The target is a DUF559 domain-containing protein from unclassified Bacteroides.

Target sequence: MNITEVNNNEYTHPAAERLWQMLKDRQVKDLFFFHHCRVGMYTLEFYCPAVYLAVELYNETDSSDIPDAEREEYLEDCYGIRIIRFGRQEVLDEPSHVQNEIVRQVEGRMFCEEEPKPHS

Starting nanobody, numbered sequentially along the chain: QVQLQESGGGLVQAGDSLRLSCAASGRPLLQYAVGWFRQAPGKEREFVAASFIETYYADSVKGRFTISRNNAKNTVYLQMNSLKPEDTAVYYCVARDYPPDPNLLSPEDYDYWGQGTQVTVSS

A model of the two together, with the target as the first chain:
Amino acid sequence: MNITEVNNNEYTHPAAERLWQMLKDRQVKDLFFFHHCRVGMYTLEFYCPAVYLAVELYNETDSSDIPDAEREEYLEDCYGIRIIRFGRQEVLDEPSHVQNEIVRQVEGRMFCEEEPKPHS
Amino acid sequence: QVQLQESGGGLVQAGDSLRLSCAASGRPLLQYAVGWFRQAPGKEREFVAASFIETYYADSVKGRFTISRNNAKNTVYLQMNSLKPEDTAVYYCVARDYPPDPNLLSPEDYDYWGQGTQVTVSS
């Protein structure tokens, strides 16, 4: 069972909504992004399986909101998934910069020669 | 419109390995979930493997078959090891758009099909 619907109230932050509006409906290089996608033991906030790229938000005002190195190593080593992160205020204040960086990251990965070795 | 063409089938002995290729044209493969189905004589089409969010395999082929793809060559592969006579079938390459809630095991969920390549495993 996929995770097509989580609690609607959990993700009402304007930055998360703004970012999803940039990614949904194949707006990035005609590629599909999933919202809240489980991969192995972890859930990815926004994930494009075609290029193994996840996009996540962090809260600039929360010093404990830092990358989880064990999670990132697991996703990279087992699934070849790269996570890029943007600040919530960065998304709201500089949406064009965020969109351009996502496009750049997607384009850099579009010609990967081999799928990661995920668990099934 | 993506077009799919399988190759690499043939006659092999039990225990042998064989690698199927599926060349795609018309559209980039990275826009699609891809997979393999097979159909033995007198039987229904059977799910073999899919590459979607993760890789998925039928229980009968787990540990022996591996699906992979090369996006630069617009090609998907099925590496088949430790072949058995019951693997004898026509193997079809399949593709579909990425949906939010796919049923990867159902033939009806794949819009694009190759013509098939025969694999025959003699005992």
């Amino acid at each position: 069972m996929n995770i097509t619907e989580v609690n609607n109230n959990e993700y009402t932050h304007p930055a998360a909504e703004r970012l999803w509006q940039m990614l949904k409906d194949r707006q990035v290089k005609d590629l599909f992004f999933f919202h809240h996608c489980r991969v192995g033991m972890y859930t990815l906030e926004f994930y494009c399986p075609a290029v193994y790229l996840a996009v996540e938000l962090y809260n600039e005002t929360d010093s404990s909101d830092i990358p989880d190195a064990e999670r990132e190593e697991y996703l990279e080593d087992c699934y070849g998934i790269r996570i890029i992160r943007f600040g919530r205020q960065e998304v709201l204040d500089e949406p064009s910069h965020v969109q351009n960086e996502i496009v750049r990251q997607v384009e850099g990965r579009m010609f990967c020669e081999e799928e990661p070795k995920p668990h099934s | 419109q993506v077009q799919l063409q399988e190759s690499g089938g043939g006659l092999v002995q039990a225990g042998d390995s064989l690698r199927l290729s599926c060349a795609a044209s018309g559209r980039p493969l990275l826009q699609y979930a891809v997979g393999w189905f097979r159909q033995a004589p007198g039987k229904e089409r059977e799910f073999v493997a899919a590459s979607f969010i993760e890789t998925y395999y039928a229980d009968s082929v787990k540990g022996r078959f591996t699906i992979s793809r090369n996006n630069a060559k617009n090609t998907v592969y099925l590496q088949m090891n430790s072949l058995k006579p019951e693997d004898t079938a026509v193997y079809y390459c399949v593709a579909r758009d990425y949906p939010p809630d796919p049923n990867l095991l159902s033939p009806e969920d794949y819009d694009y099909w190759g013509q098939g390549t025969q694999v025959t495993v003699s005992s």

Every structure and outcome here is a computed prediction, and none has been confirmed by experiment.

The first candidate carries Q31->L + Y98->D + D101->T and is predicted to grip the target more loosely than the starting design, which remains the current lead. Originally, binder Q31 in CDR1 hydrogen-bonds to target D30, while in CDR3 binder Y98 rests against target F32, F34 and P49, and binder D101 meets target N2. The candidate cannot be placed reliably, so its new contacts are unknown, but aspartate seems a poor match for the nonpolar patch under Y98.

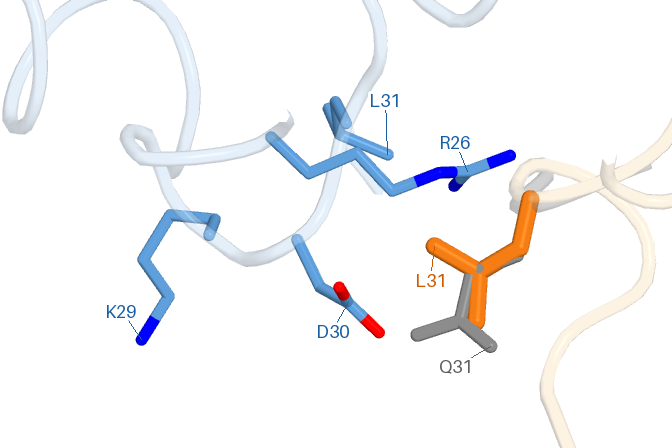
Binder Q31->L is shown with the old side chain in gray, the new one in orange, and target R26, K29, D30 and L31 in blue. Only one of the repeated predictions is pictured each time, with dashes for its possible hydrogen bonds; some don't hold up in repeat predictions, and the text doesn't count them.

After Y98->S + P100->L, the modelled interface is much less stable. Again, no dependable pose emerges. Binder P100 only grazes the target in the current lead, so losing the Y98 ring from target F32, F34 and P49 is the likelier cause, though the two substitutions cannot be separated.

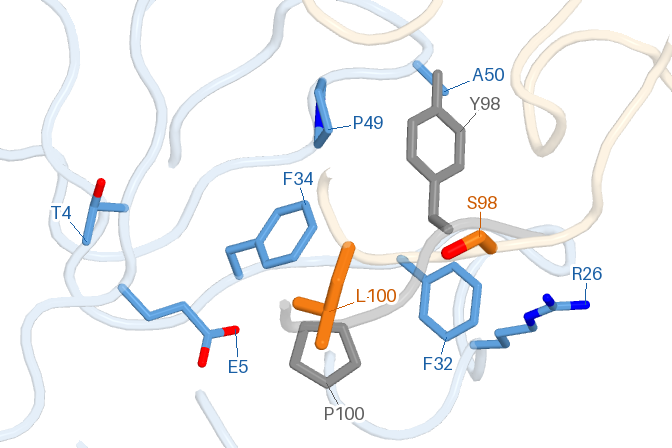
Binder Y98->S + P100->L is shown with target T4, E5, R26, F32, F34, P49 and A50.

Upon Q31->Y + E54->T + P100->S, the complex is predicted to form more readily. Binder Y31 trades a hydrogen bond for packing against target D30 and L31, plausibly because a ring offers more surface. In CDR2, T54 gives up glutamate's bond to the target G40 backbone but touches target V39 as well as Y79. Binder S100 makes no lasting contact. Elsewhere, binder L30 and N70 reach target F111 and E115 respectively, and binder N71 bonds to the target A50 backbone. All three substitutions pass into the current lead and share the credit.

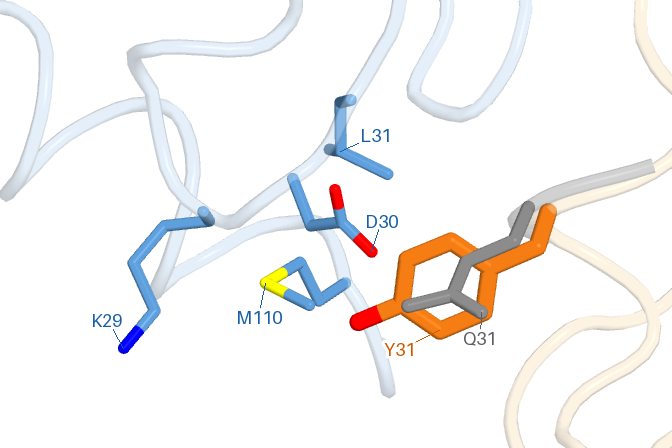
Binder Q31->Y is shown with target K29, D30, L31 and M110.

Once I53->V + P99->Y is made, the binder is expected to grip more tightly than the current lead. Binder V53 in CDR2 keeps isoleucine's contacts with target F34 and C37 and adds target Y47, suggesting that the shorter side chain fits well here. Binder Y99, like the proline before it, only brushes the target, but its neighbor Y98 gains a backbone hydrogen bond to target R26. Removing proline may let the loop settle differently. Although binder L30 leaves target L31 and the binder's N71 bond disappears, both substitutions are carried forward.

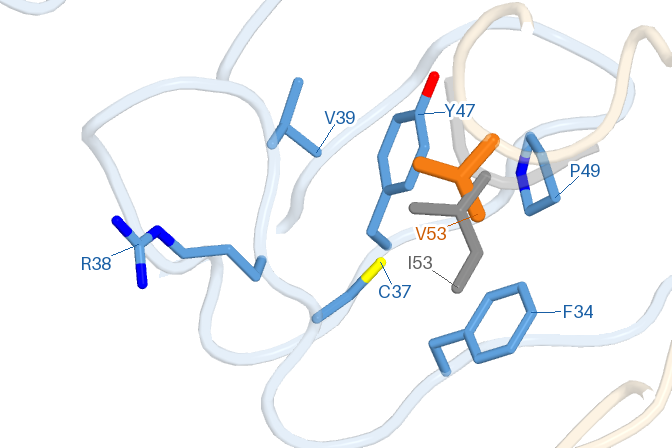
Binder I53->V is shown with target F34, C37, R38, V39, Y47 and P49.

The interface after Y98->S + S100->N is predicted to be far less stable, so the current lead stays. Binder Y98 bonds to target R26 and lies against target F32 and P49, whereas serine merely skims R26. Binder position 100 contributes little contact either way. The missing ring is again the natural suspect.

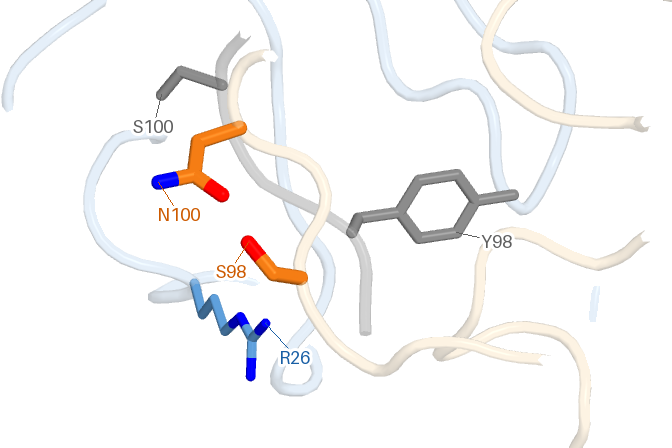
Binder Y98->S + S100->N is shown near target R26, with the old binder laid onto the new pose.

With V53->I + Y98->L, the complex is expected to form less readily, and the pair is dropped. Binder I53 touches the same target residues as valine. Binder L98 preserves the backbone bond to target R26 but loses target F32 and P49, which hints that a nonpolar side chain needs a ring's reach or shape to cover this patch.

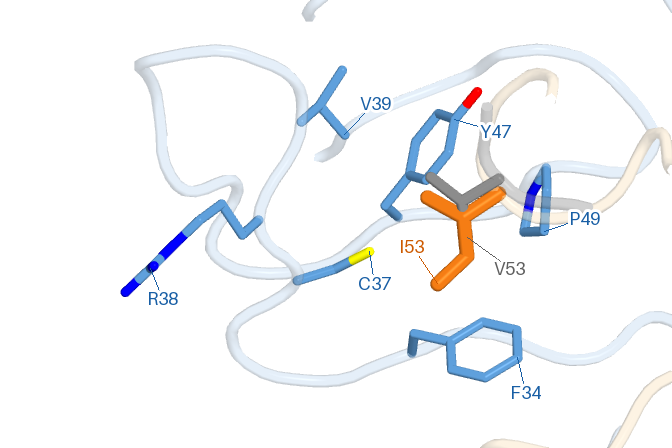
Binder V53->I is shown with target F34, C37, R38, V39, Y47 and P49.

Once Y31->N + Y99->P + S100->R is made, the predicted grip is much looser, and the candidate is set aside. In the current lead, binder Y31 lies against target D30 and L31 and also bonds to the target K29 backbone. Asparagine instead touches target R26 and L31 and bonds to the backbone of target D30 and F32, while binder positions 99 and 100 stay peripheral. The whole pose shifts, breaking the salt bridge from binder R27 to target D30 and separating binder L30 and A72 from target M110 and E113. New local hydrogen bonds can evidently accompany a poorer interface overall.

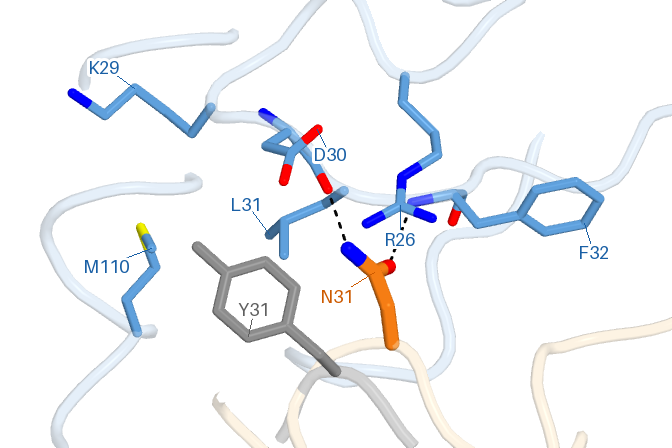
Binder Y31->N is shown with target R26, K29, D30, L31, F32 and M110.

After R27->W + D97->E + Y99->F, the computed interface is less stable, and nothing is kept. Tryptophan in CDR1 cannot replace arginine's charge pairing with target D30 and finds no steady partner. Binder L30 also loses target A50. Since binder positions 97 and 99 make only glancing contact before and after, the lost salt bridge is the simplest explanation.

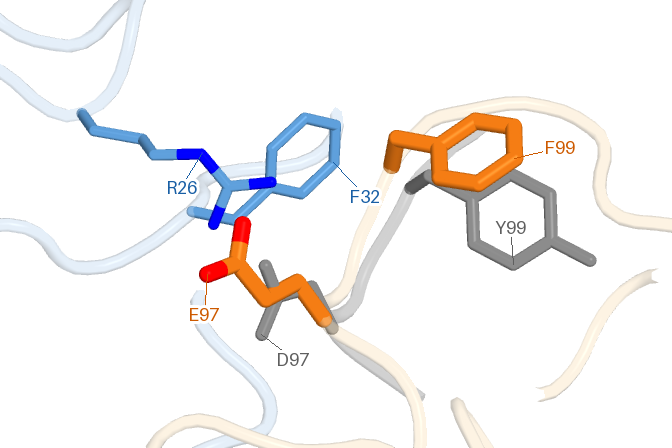
Binder D97->E + Y99->F is shown with target R26 and F32.

Upon R27->K + T54->S, the complex is predicted to form less readily, leaving the current lead in place. Lysine keeps the positive charge yet hardly reaches target D30, suggesting that arginine's length and forked tip matter. Binder S54 still meets target Y79, but adjacent V53 loses target Y47, so either substitution could be responsible.

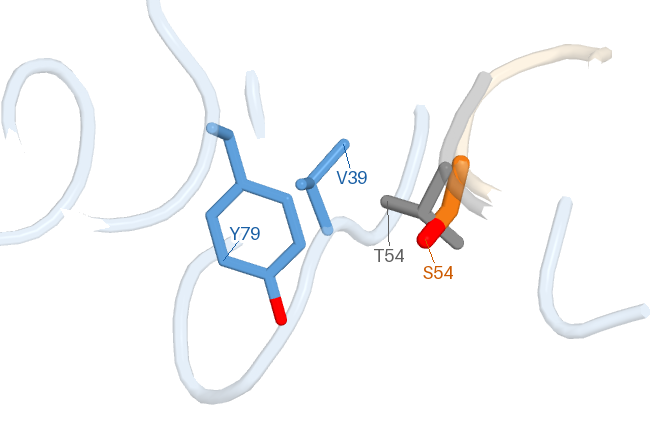
Binder T54->S is shown with target V39 and Y79.

With Y98->F + Y99->P + S100->G, the binder is expected to hold the target far more loosely, and the current lead stands. Binder F98 retains the bond to target R26 and the packing against target F32 and P49, even adding target A50. Binder positions 99 and 100 remain marginal. The contacts do not explain this result. Proline and glycine might alter the loop's shape and flexibility, or the tyrosine hydroxyl might matter.

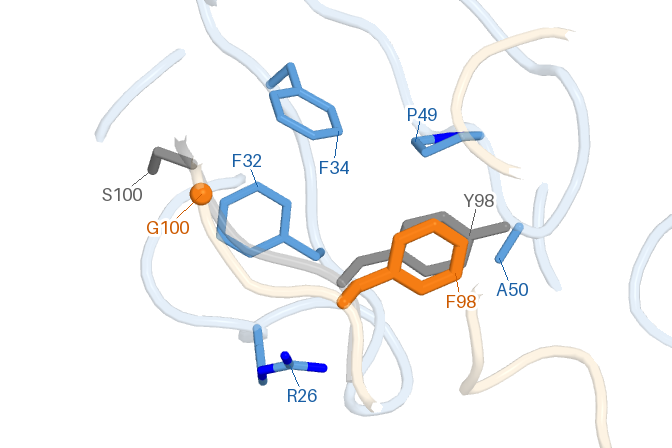
Binder Y98->F + S100->G is shown with target R26, F32, F34, P49 and A50.

The modelled interface after R27->V + F52->S + T55->K is less stable, so these substitutions are discarded. Binder V27 loses the salt bridge to target D30, and S52 in CDR2 gives up phenylalanine's contact with target F34, only grazing target P49. Binder K55 forms a salt bridge with target E115, where threonine just brushed target H119. The pose shifts, however, and binder Y98 loses its bond to target R26. The new charge pair apparently cannot offset these losses.

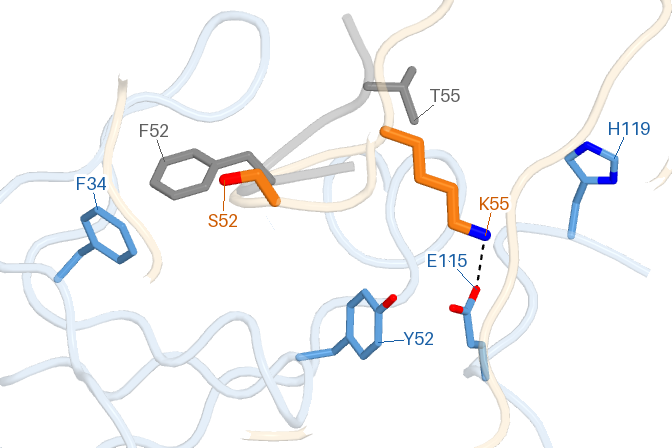
Binder F52->S + T55->K is shown with target F34, Y52, E115 and H119.

Upon R27->N + L30->R + Y99->N, the complex is computed to form much less readily, and the current lead is unchanged. Binder N27 lets go of target D30. Binder R30 keeps leucine's contact with target A50 but loses target M110, plausibly because a charged group suits that nonpolar surface poorly. Binder position 99 stays at the fringe.

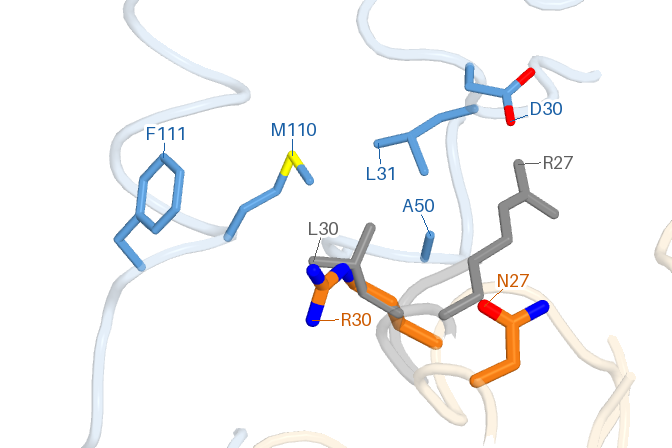
Binder R27->N + L30->R is shown with target D30, L31, A50, M110 and F111.

Once L30->V + T55->V + Y99->Q is made, the binder is predicted to grip about as tightly as the current lead, which is retained. Binder V30 preserves contact with target A50 and M110 and adds target F111, while binder Y98 picks up target A50. Binder positions 55 and 99 have little or no contact before or after. This suggests that position 30 accepts another aliphatic residue and that position 99 need not be aromatic, although opposing effects could cancel.

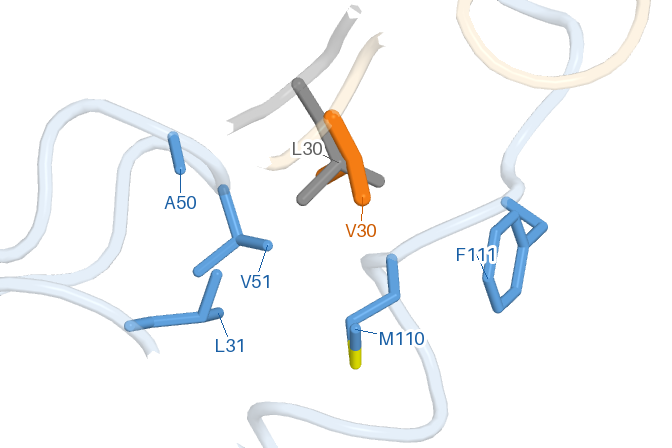
Binder L30->V is shown with target L31, A50, V51, M110 and F111.

After V53->T + D97->P + S100->A, the interface is expected to be less stable, and the candidate is not adopted. Binder T53 still touches target F34 and C37, but a backbone hydrogen bond replaces the packing against target Y47. Binder P97 loses a faint contact with target R26, and A100 remains peripheral. A polar group at a largely nonpolar site, or a proline constraining CDR3, could account for the decline.

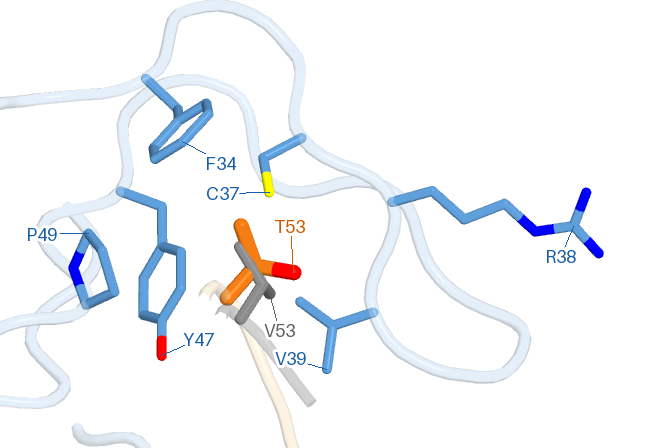
Binder V53->T is shown with target F34, C37, R38, V39, Y47 and P49.

Upon L30->D + F52->I, the complex is predicted to form far less readily, and neither substitution is kept. In the current lead, binder L30 lies against target A50 and M110, and binder F52 against target F34. The candidate has no trustworthy pose, but burying a charge and removing an aromatic contact are both plausible costs.

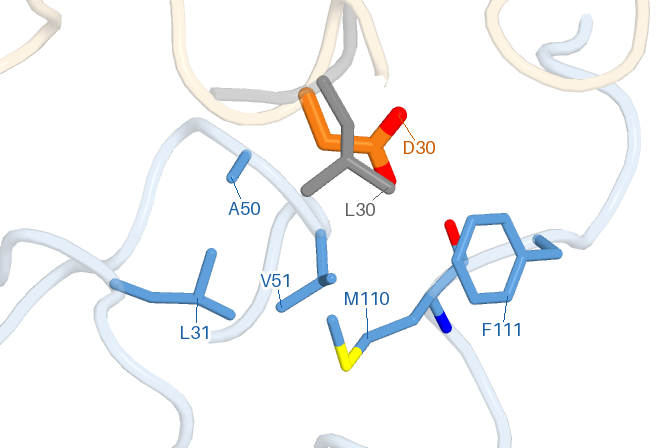
Binder L30->D is shown with target L31, A50, V51, M110 and F111, with the variant laid onto the earlier design's pose.

The best design overall carries Q31->Y + I53->V + E54->T + P99->Y + P100->S. It is predicted to bind far better than the starting nanobody, with moderate confidence in its modelled interface.

Final sequence: QVQLQESGGGLVQAGDSLRLSCAASGRPLLYYAVGWFRQAPGKEREFVAASFVTTYYADSVKGRFTISRNNAKNTVYLQMNSLKPEDTAVYYCVARDYYSDPNLLSPEDYDYWGQGTQVTVSS

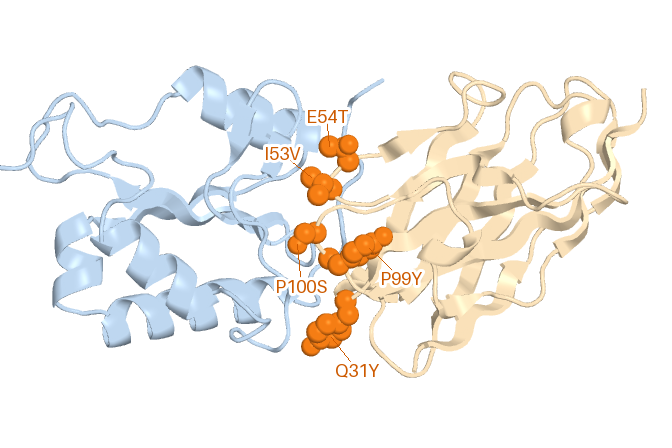
The whole final complex is shown with the target in pale blue, the binder in pale orange, and side chains that differ from the start as orange spheres.

For this target, the predictions favor a binder that combines nonpolar packing with a well-placed salt bridge, though each preference is inferred from substitutions made in groups. In CDR1, they favor arginine at 27 to pair with target D30, leucine or valine at 30 against target A50 and M110, and tyrosine at 31 along target K29, D30 and L31. In CDR2, they favor phenylalanine at 52 against target F34, a compact nonpolar valine at 53 against target F34, C37 and Y47, and threonine at 54 beside target Y79. Framework A72 adds a contact with target E113. In CDR3, they favor tyrosine at 98, with its ring on target F32 and P49 and a backbone bond to target R26.

The changes to avoid are replacing binder R27, even with lysine, putting a charge at binder position 30, and giving up binder F52 or Y98. Binder positions 97, 99 and 100 make little direct contact, yet the predictions favor designs that keep proline out of all three.